Designing a nanobody against YtxJ

The nanobody covers a mixed surface on YtxJ, a bacillithiol system redox-active protein from Bacteroidota: one face of a helix, the strands beside it and nearby loops. Structures and binding outcomes here all come from computation, not measurement.

Target sequence: MDFFDFSPSISLEDIEKRSEKRRQIILKHSTRCIISSMALRNLTQCDAEADCWVLDLLNHRELSNEISVRYQITHQSPQIILLHHGEVQLSASHEQITCELLTKDYGQ

Starting nanobody: QVQLQESGGGLVQAGGSLRLSCAVSGITVSRYVMYWYRQAPGKQRELVAIIIGERLTFYADSAKGRFTISRDNTKNTVYLQMDNLKPEDTAVYYCNAVRNRGDYWGQGTQVTVSS

The predicted pose of the binder on its target:
């Protein structure tokens, strides 16, 4: 899967629109957490059909809060939120973030 | 054929600086998550720095404030600027490119920091 910087230059609405064609993943990542760095490494090796937007939690706390409010998902670090067809399909946190979770077919 | 070639290593005194380069061919670095790792004799290979996209960077605690990862996509090259070097930074430094099943390593460049 492909990895991008989730900076303020892209909106959640833009990511939702992209999710009409290809699954979009928001990864909440913290440089202060070894578990978060291990999760990032494992995801970069994952051969899944998705785009992954990496949110740096230390520098984007407001965007992290906006995500939690918009999708009604309690903040965790690390955390993934999978979007497809403009809707949240799954979320996972900490050691639950696995490549197997992302290679399942959720399109049905 | 994918090739990652590190350069810029050498012998430097403590407090000094080095700039490592990783010249990449066979893949486009902007599509890959780029890593720097290092391995000292008798130790496990350890993460030093990560760059995602143009400017999203992450550092191991041992590197924060002293090292800077960057990339130049027009040259398909990744850099590690290392400042205020310490003897404990002595290691072979490896460039690594990862995307899906692609996991490519350079052969490494030796950095030796003397007191």
């Amino acid at each position: 899967m492909d990895f991008f910087d989730f900076s303020p230059s892209i909106s959640l609405e833009d990511i939702e629109k992209r999710s009409e064609k290809r699954r979009q993943i928001i990864l909440k990542h913290s440089t202060r957490c070894i578990i978060s760095s291990m999760a990032l490494r494992n995801l970069t090796q994952c051969d899944a059909e998705a785009d992954c937007w990496v949110l740096d939690l230390l520098n984007h706390r407001e965007l992290s809060n906006e995500i939690s409010v918009r999708y009604q998902i309690t903040h965790q670090s690390p955390q993934i939120i999978l979007l497809h067809h403009g809707e949240v399909q799954l979320s996972a946190s900490h050691e639950q973030i696995t490549c197997e979770l992302l290679t399942k077919d959720y399109g049905q | 054929q994918v090739q990652l070639q590190e350069s810029g290593g050498g012998l430097v005194q403590a407090g000094g600086s080095l700039r490592l380069s990783c010249a990449v061919s066979g893949i486009t670095v902007s599509r890959y998550v780029m890593y720097w790792y290092r391995q000292a004799p008798g130790k496990q290979r350890e993460l030093v720095a990560i760059i995602i996209g143009e400017r999203l960077t992450f550092y191991a605690d041992s590197a924060k404030g002293r090292f800077t990862i960057s990339r130049d996509n027009t040259k398909n090259t990744v850099y590690l600027q290392m400042d205020n070097l310490k003897p404990e930074d002595t290691a072979v430094y490896y460039c690594n490119a990862v995307r899906n099943r692609g996991d490519y390593w350079g052969q490494g460049t030796q950095v030796t920091v003397s007191s």

Residues are numbered sequentially along each chain, not by an antibody scheme. The target's helix presents Leu40, Arg41, Thr44 and Gln45, with Asp47 in the following loop. Its strands supply a hydrophobic patch of Phe3, Phe4 and Val54, edged by Asp2, Asp5, His29 and Asp56. The nanobody's CDR2 covers that patch, while CDR1 and CDR3 meet the helix. The starting design is the first lead.

1. Applied to the current lead, R99K with N100G is predicted to disfavor binding. Binder Lys99 keeps the arginine's salt bridge to target Asp2. Gly100 keeps the backbone hydrogen bond with target Thr44, but loses the asparagine's hydrogen bond to the Met1 backbone and its contact with Asp47. Either substitution could be responsible, and the lead stays.

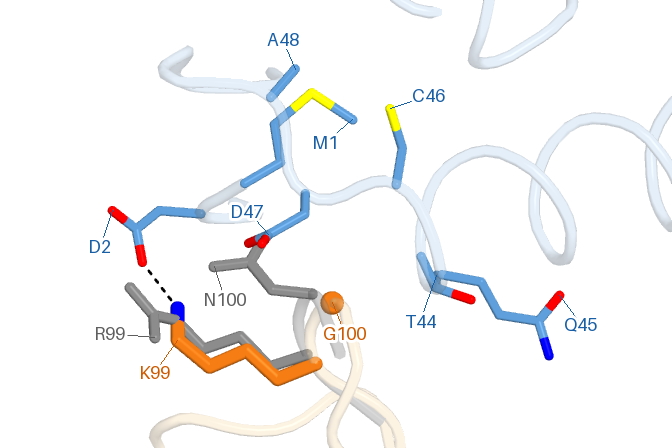
N100G and R99K near target Met1, Asp2, Thr44 and Asp47, with old side chains gray, new ones orange and target residues blue. Only one of the repeated predictions is pictured each time, with dashes for its possible hydrogen bonds; some don't hold up in repeat predictions, and the text doesn't count them.

2. Against the current lead, N96D, R101T and D103L together likely win on predicted binding, and all are carried forward. Binder position 96 turns its hydrogen bond with target Arg41 into a salt bridge, while Leu103 gives up the aspartate's bonds to Arg41 and Gln45. Thr101 loses the salt bridge to target Asp47, and framework Tyr37 now rests against Arg41 instead of hydrogen bonding to it. My inference is that Arg41 is better served by a carboxylate at 96 than at 103.

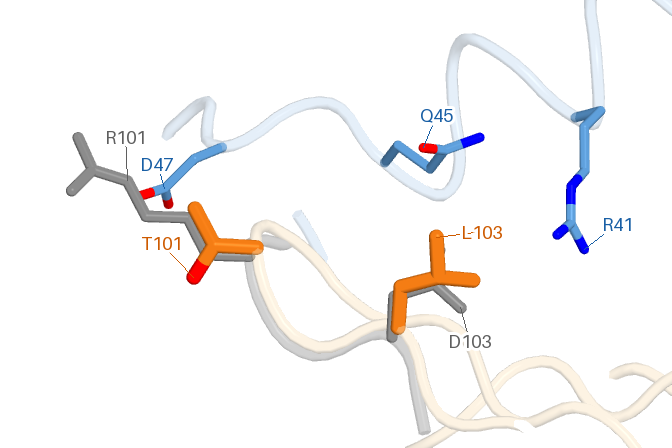
D103L and R101T beside target Arg41, Gln45 and Asp47.

3. The Y35Q, I52L, D96G variant is one to drop, with far worse predicted binding. The model cannot place it reliably, so only the old contacts guide us. In the lead, binder Tyr35 lies against target Arg41 and hydrogen bonds to Thr44, Ile52 fills the patch of Phe3, Phe4, Leu40 and Val54, and Asp96 pairs with Arg41. Both helix and patch are disturbed at once.

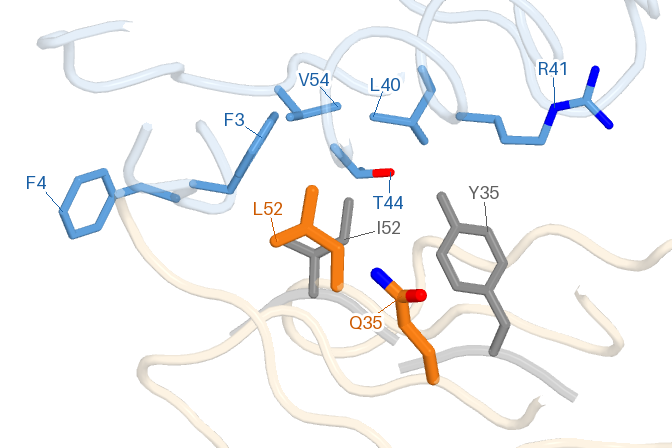
I52L and Y35Q with target Phe3, Phe4, Leu40, Arg41, Thr44 and Val54.

4. Applied to the current lead, Y35R, I50G and L56S are predicted to disfavor binding strongly. No dependable complex emerges. Binder Arg35 would bring a positive charge near target Arg41. The smaller CDR2 residues would remove Leu56's cover over target Asp5 and Val54, along with Ile50's faint contact with Leu40.

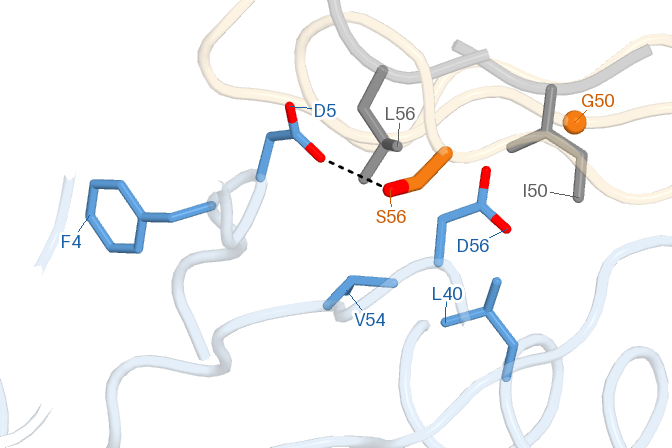
L56S and I50G near target Phe4, Asp5, Leu40 and Val54.

5. Against the current lead, Y35V with N100T likely loses by a wide margin on predicted binding. Its position on the target is uncertain. Valine at binder position 35 has neither tyrosine's reach toward target Arg41 nor its hydroxyl for Thr44, and threonine may not reproduce Asn100's contacts with target Met1 and Asp47.

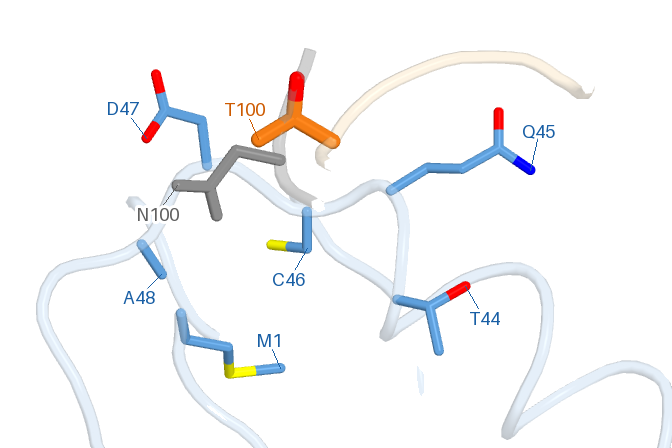
N100T, laid onto the earlier design's pose, near target Met1, Thr44 and Asp47.

6. The Y35S, F58L, D96E variant is dropped, as it is expected to bind far worse. There is no trustworthy structure to inspect. The binder loses Tyr35's ring from the helix and Phe58's ring from target His29, Thr31, Val54 and Asp56. Glu96 preserves the charge that faced target Arg41, but cannot be judged amid those losses.

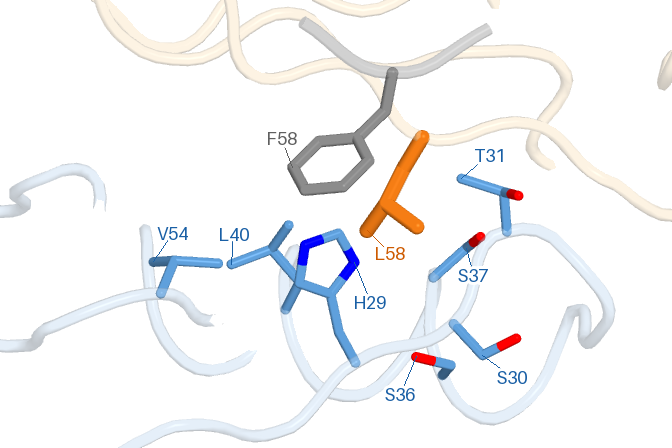
F58L beside target His29, Thr31, Leu40 and Val54.

7. Applied to the current lead, F58Y with N100S heavily disfavors binding in the prediction. These modest substitutions leave no convincing binding mode. The added hydroxyl may fit poorly where binder Phe58 meets target His29 and Val54, and serine may fall short of Asn100's partners, target Met1 and Asp47.

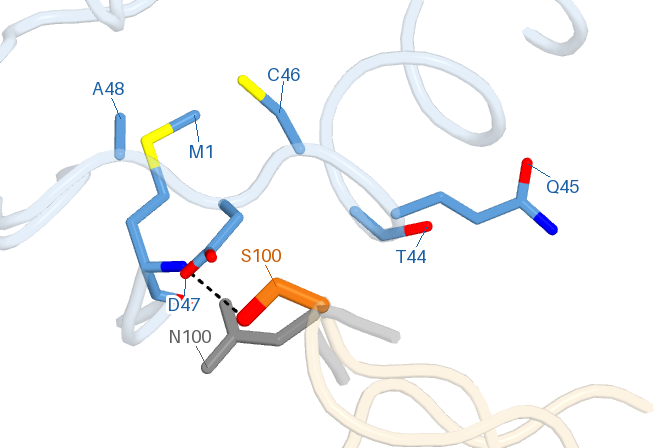
N100S near target Met1, Thr44 and Asp47.

8. Against the current lead, I50Y, F58Y and V98N likely lose on predicted binding, and the nanobody shifts on the target. Binder Tyr50 gains hydrogen bonds to target His29 and Ser37 and leans on Leu40. Asn98, replacing a valine against target Thr44 and Gln45, bonds to Thr44 and the Met1 backbone. But Tyr58 retains only target Thr31, binder Asn100 loses its bonds to Met1 and Thr44, and binder Tyr37 leaves Arg41. The new polar contacts apparently do not repay the disruption.

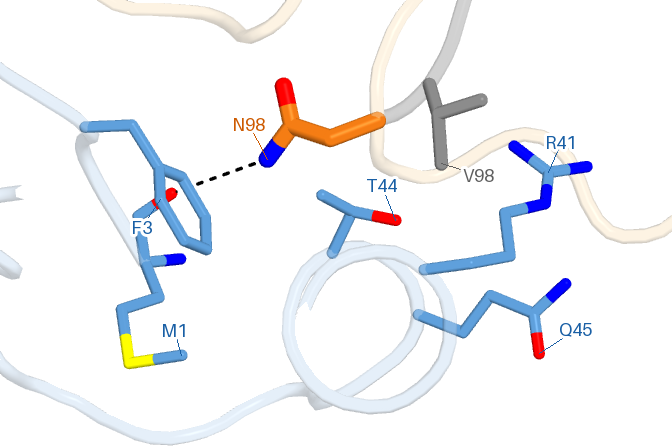
V98N with target Met1, Phe3, Thr44 and Gln45.

9. The F58Y, R99F variant is another to drop, its predicted binding far poorer. The complex is too uncertain to read. Phenylalanine at binder position 99 cannot make the salt bridge to target Asp2, and Tyr58 again alters the ring beside target His29 and Val54. Both are plausible liabilities.

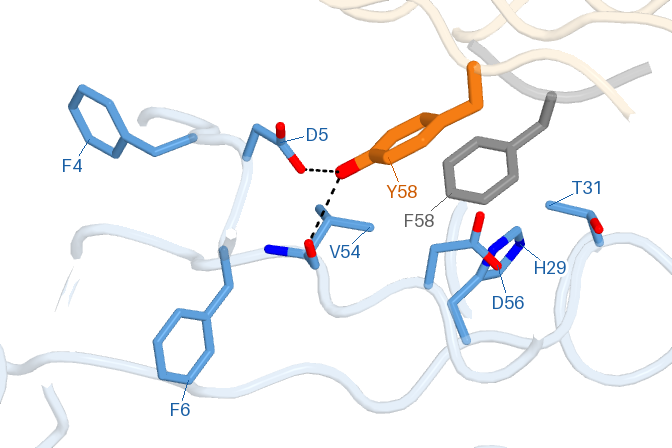
F58Y near target His29, Thr31, Val54 and Asp56.

10. Applied to the current lead, I52V, F58L and T101N are predicted to weaken binding greatly. No reliable placement is found. Binder Thr101 only grazed target Gln45 and Asp47, so I suspect the CDR2 substitutions, which both trim side chains that met target Val54 and its neighbors.

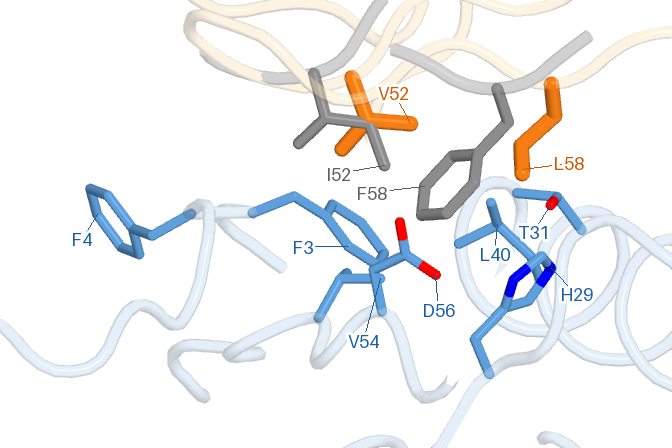
F58L and I52V with target Phe3, Phe4, His29, Leu40 and Val54.

11. Against the current lead, Y35I with L56I likely loses heavily on predicted binding. The model settles on no clear arrangement. Isoleucine at binder position 56 keeps leucine's size but branches earlier, which may matter against target Asp5 and Val54. At 35, hydrophobicity may be no substitute for a ring beside target Arg41.

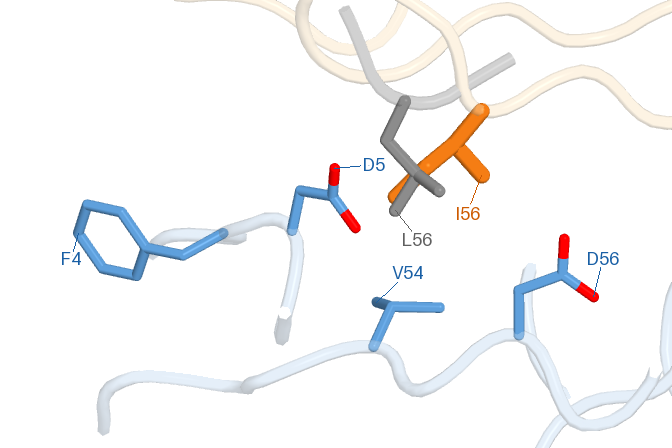
L56I beside target Phe4, Asp5, Val54 and Asp56.

12. The Y35V, F58Y, L103F variant is discarded, with much weaker binding expected. Its docking is unresolved. The binder's substitutions at 35 and 58 have each appeared in losing combinations, so this says little about Phe103, which replaces a leucine only skimming target Arg41 and Gln45.

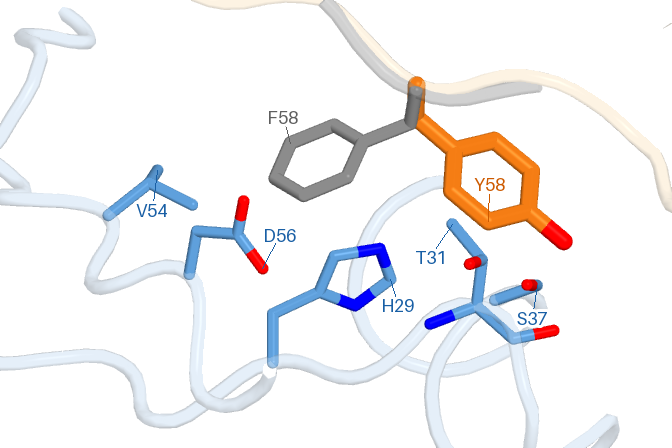
F58Y, laid onto the earlier design's pose, near target His29, Thr31, Val54 and Asp56.

13. Applied to the current lead, L56H with L103E is predicted to disfavor binding strongly. Binder His56 gains hydrogen bonds to target Asp5 and the Val54 backbone, and Glu103 forms a salt bridge with target Arg41. However, binder Ile52 lifts off target Phe4 and Val54, Phe58 leaves target Thr31, and the binder's Glu54 comes close to the like-charged target Asp5. Lost hydrophobic contact and repulsion may outweigh the added bonds.

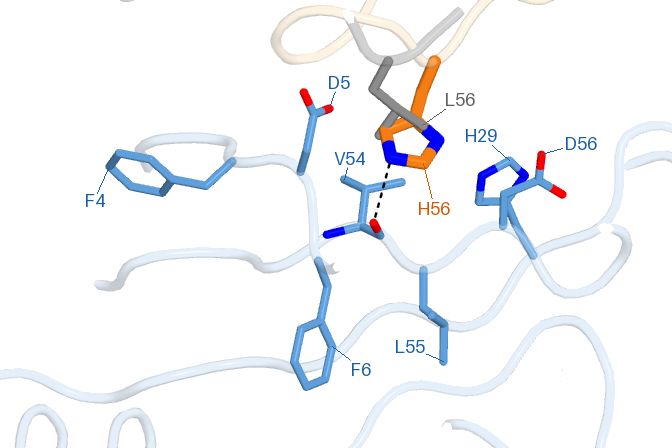
L56H with target Phe4, Asp5, Val54 and Asp56.

14. Against the current lead, F58L with Y59S likely loses on predicted binding. Binder Leu58 still touches target His29 and Thr31 but no longer reaches Val54 or Asp56, and binder Ile52 loses target Phe4. Position 59 merely brushes Thr31 before and after, so the missing phenyl ring is the likelier cause.

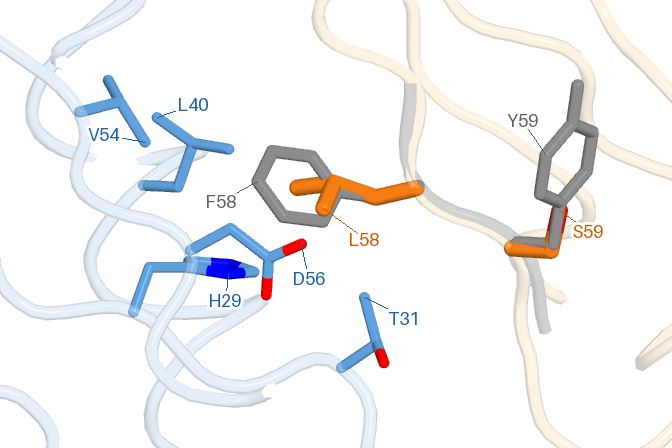
F58L and Y59S near target His29, Thr31, Val54 and Asp56.

15. The V33N, Y35Q, I52E variant is dropped for far worse predicted binding. It yields no credible complex. Binder Val33 sat against target Phe3 and Thr44, and Ile52 within the hydrophobic patch. Burying an amide and a carboxylate there would probably be costly, on top of losing Tyr35.

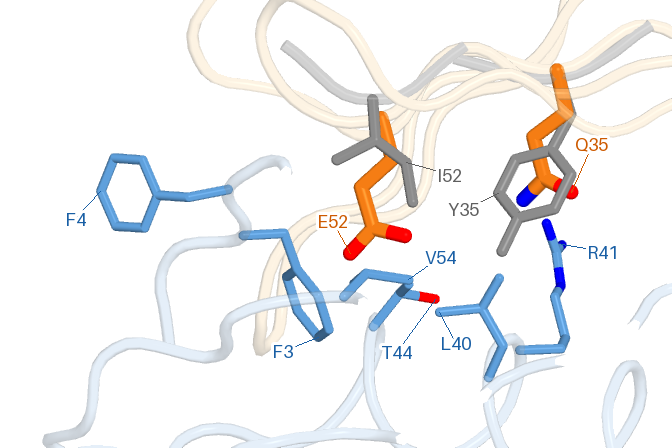
I52E and Y35Q, laid onto the earlier design's pose, with target Phe3, Phe4, Leu40, Arg41 and Val54.

16. Applied to the current lead, D96N with L103D sharply disfavors predicted binding. These reversions restore the starting arrangement: binder Asn96 and Tyr37 hydrogen bond to target Arg41, and Asp103 bonds to Arg41 and Gln45. With Thr101 unchanged, this shows that the Asp96 and Leu103 pair is favored, without separating its members. Perhaps the charge is better seated at 96, since the number of polar bonds does not explain the result.

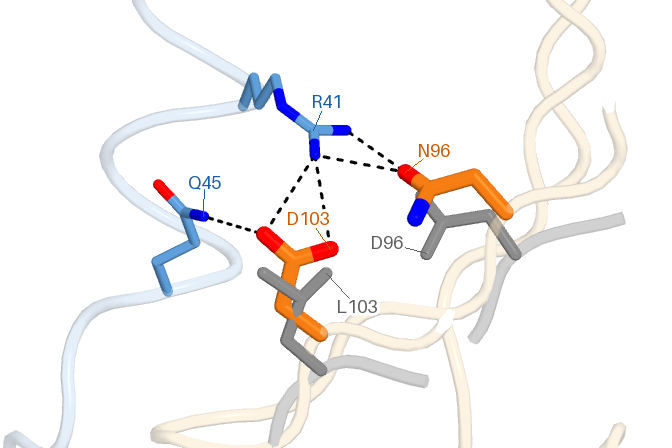
L103D and D96N beside target Arg41 and Gln45.

17. Against the current lead, I50V, R99H and L103V likely lose on predicted binding. Binder His99 reduces the salt bridge with target Asp2 to a hydrogen bond. Val50 stays marginal at target Leu40, and Val103 settles against Gln45. Binder Ile52 also loses target Phe4, and Phe58 loses target Val54 and Asp56. The weaker charge pairing and looser CDR2 may both contribute, despite small gains elsewhere.

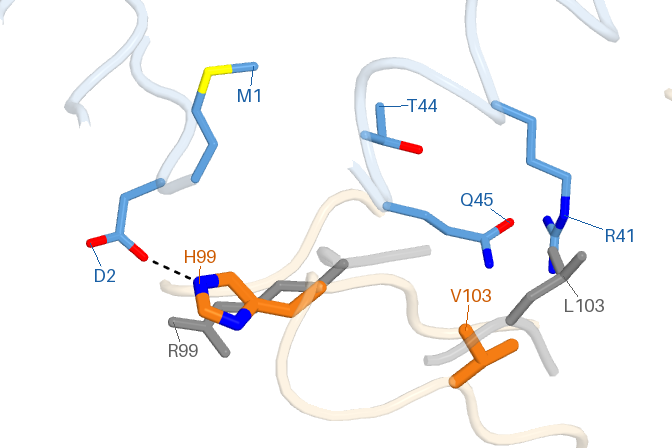
R99H and L103V near target Asp2, Arg41 and Gln45.

18. The N100G, T101R variant is a keeper, predicted to bind better, and becomes the lead. Binder Arg101 lies against target Asp47 and restores the salt bridge given up in round 2. Gly100 sheds the asparagine's contacts with target Met1 and Asp47 but holds the backbone bond with Thr44. The salt bridge is the likelier source of the gain, though neither substitution is tested alone.

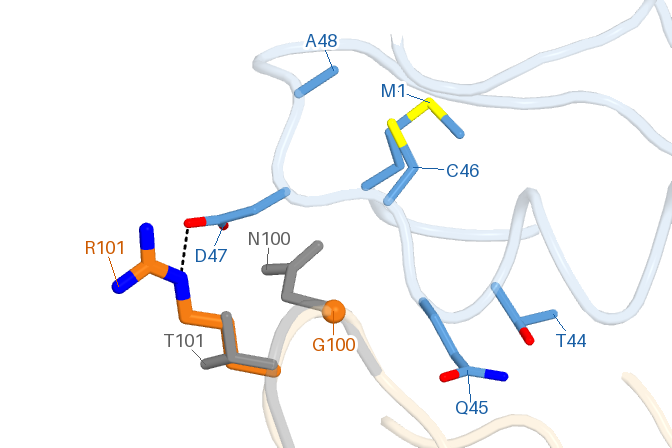
N100G and T101R with target Met1, Thr44 and Asp47.

The round 18 design is the best overall, differing from the start by N96D, N100G and D103L. It is predicted to bind better than the start, with moderate confidence in the modelled interface. In that model, binder Tyr35 still lies against target Arg41 but lacks its hydrogen bond to Thr44, and framework Lys64 hydrogen bonds to target Thr31.

Final nanobody: QVQLQESGGGLVQAGGSLRLSCAVSGITVSRYVMYWYRQAPGKQRELVAIIIGERLTFYADSAKGRFTISRDNTKNTVYLQMDNLKPEDTAVYYCDAVRGRGLYWGQGTQVTVSS

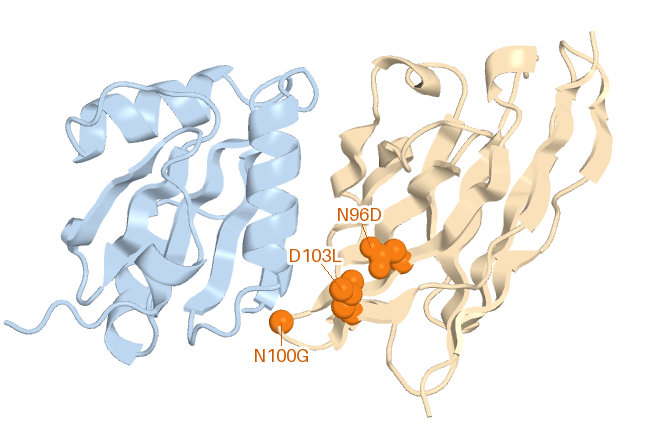
The whole final complex, with the target pale blue, the binder pale orange and side chains that differ from the start as orange spheres.

On this target, the predictions favor a hydrophobic core bordered by well-placed charges. Binder Val33, Ile52, Leu56 and Phe58 cover the surface around target Phe3, Phe4, Leu40 and Val54, while Val98 rests on Thr44 and Gln45. Target Arg41 is best met by the rings of binder Tyr35 and Tyr37 and an aspartate at 96, with leucine at 103. Arginines at binder positions 99 and 101 answer target Asp2 and Asp47. Position 100 bonds to target Thr44 through its backbone, and glycine can serve there.

The predictions argue against replacing binder Tyr35, reshaping or adding polarity to positions 52, 56 and 58, giving up Arg99, or placing an acid at 103. Every variant lacking Tyr35 loses a reliable pose, although each carries other substitutions, so these cautions rest on combinations. Above all, they disfavor gaining hydrogen bonds at the expense of the fit over the hydrophobic patch.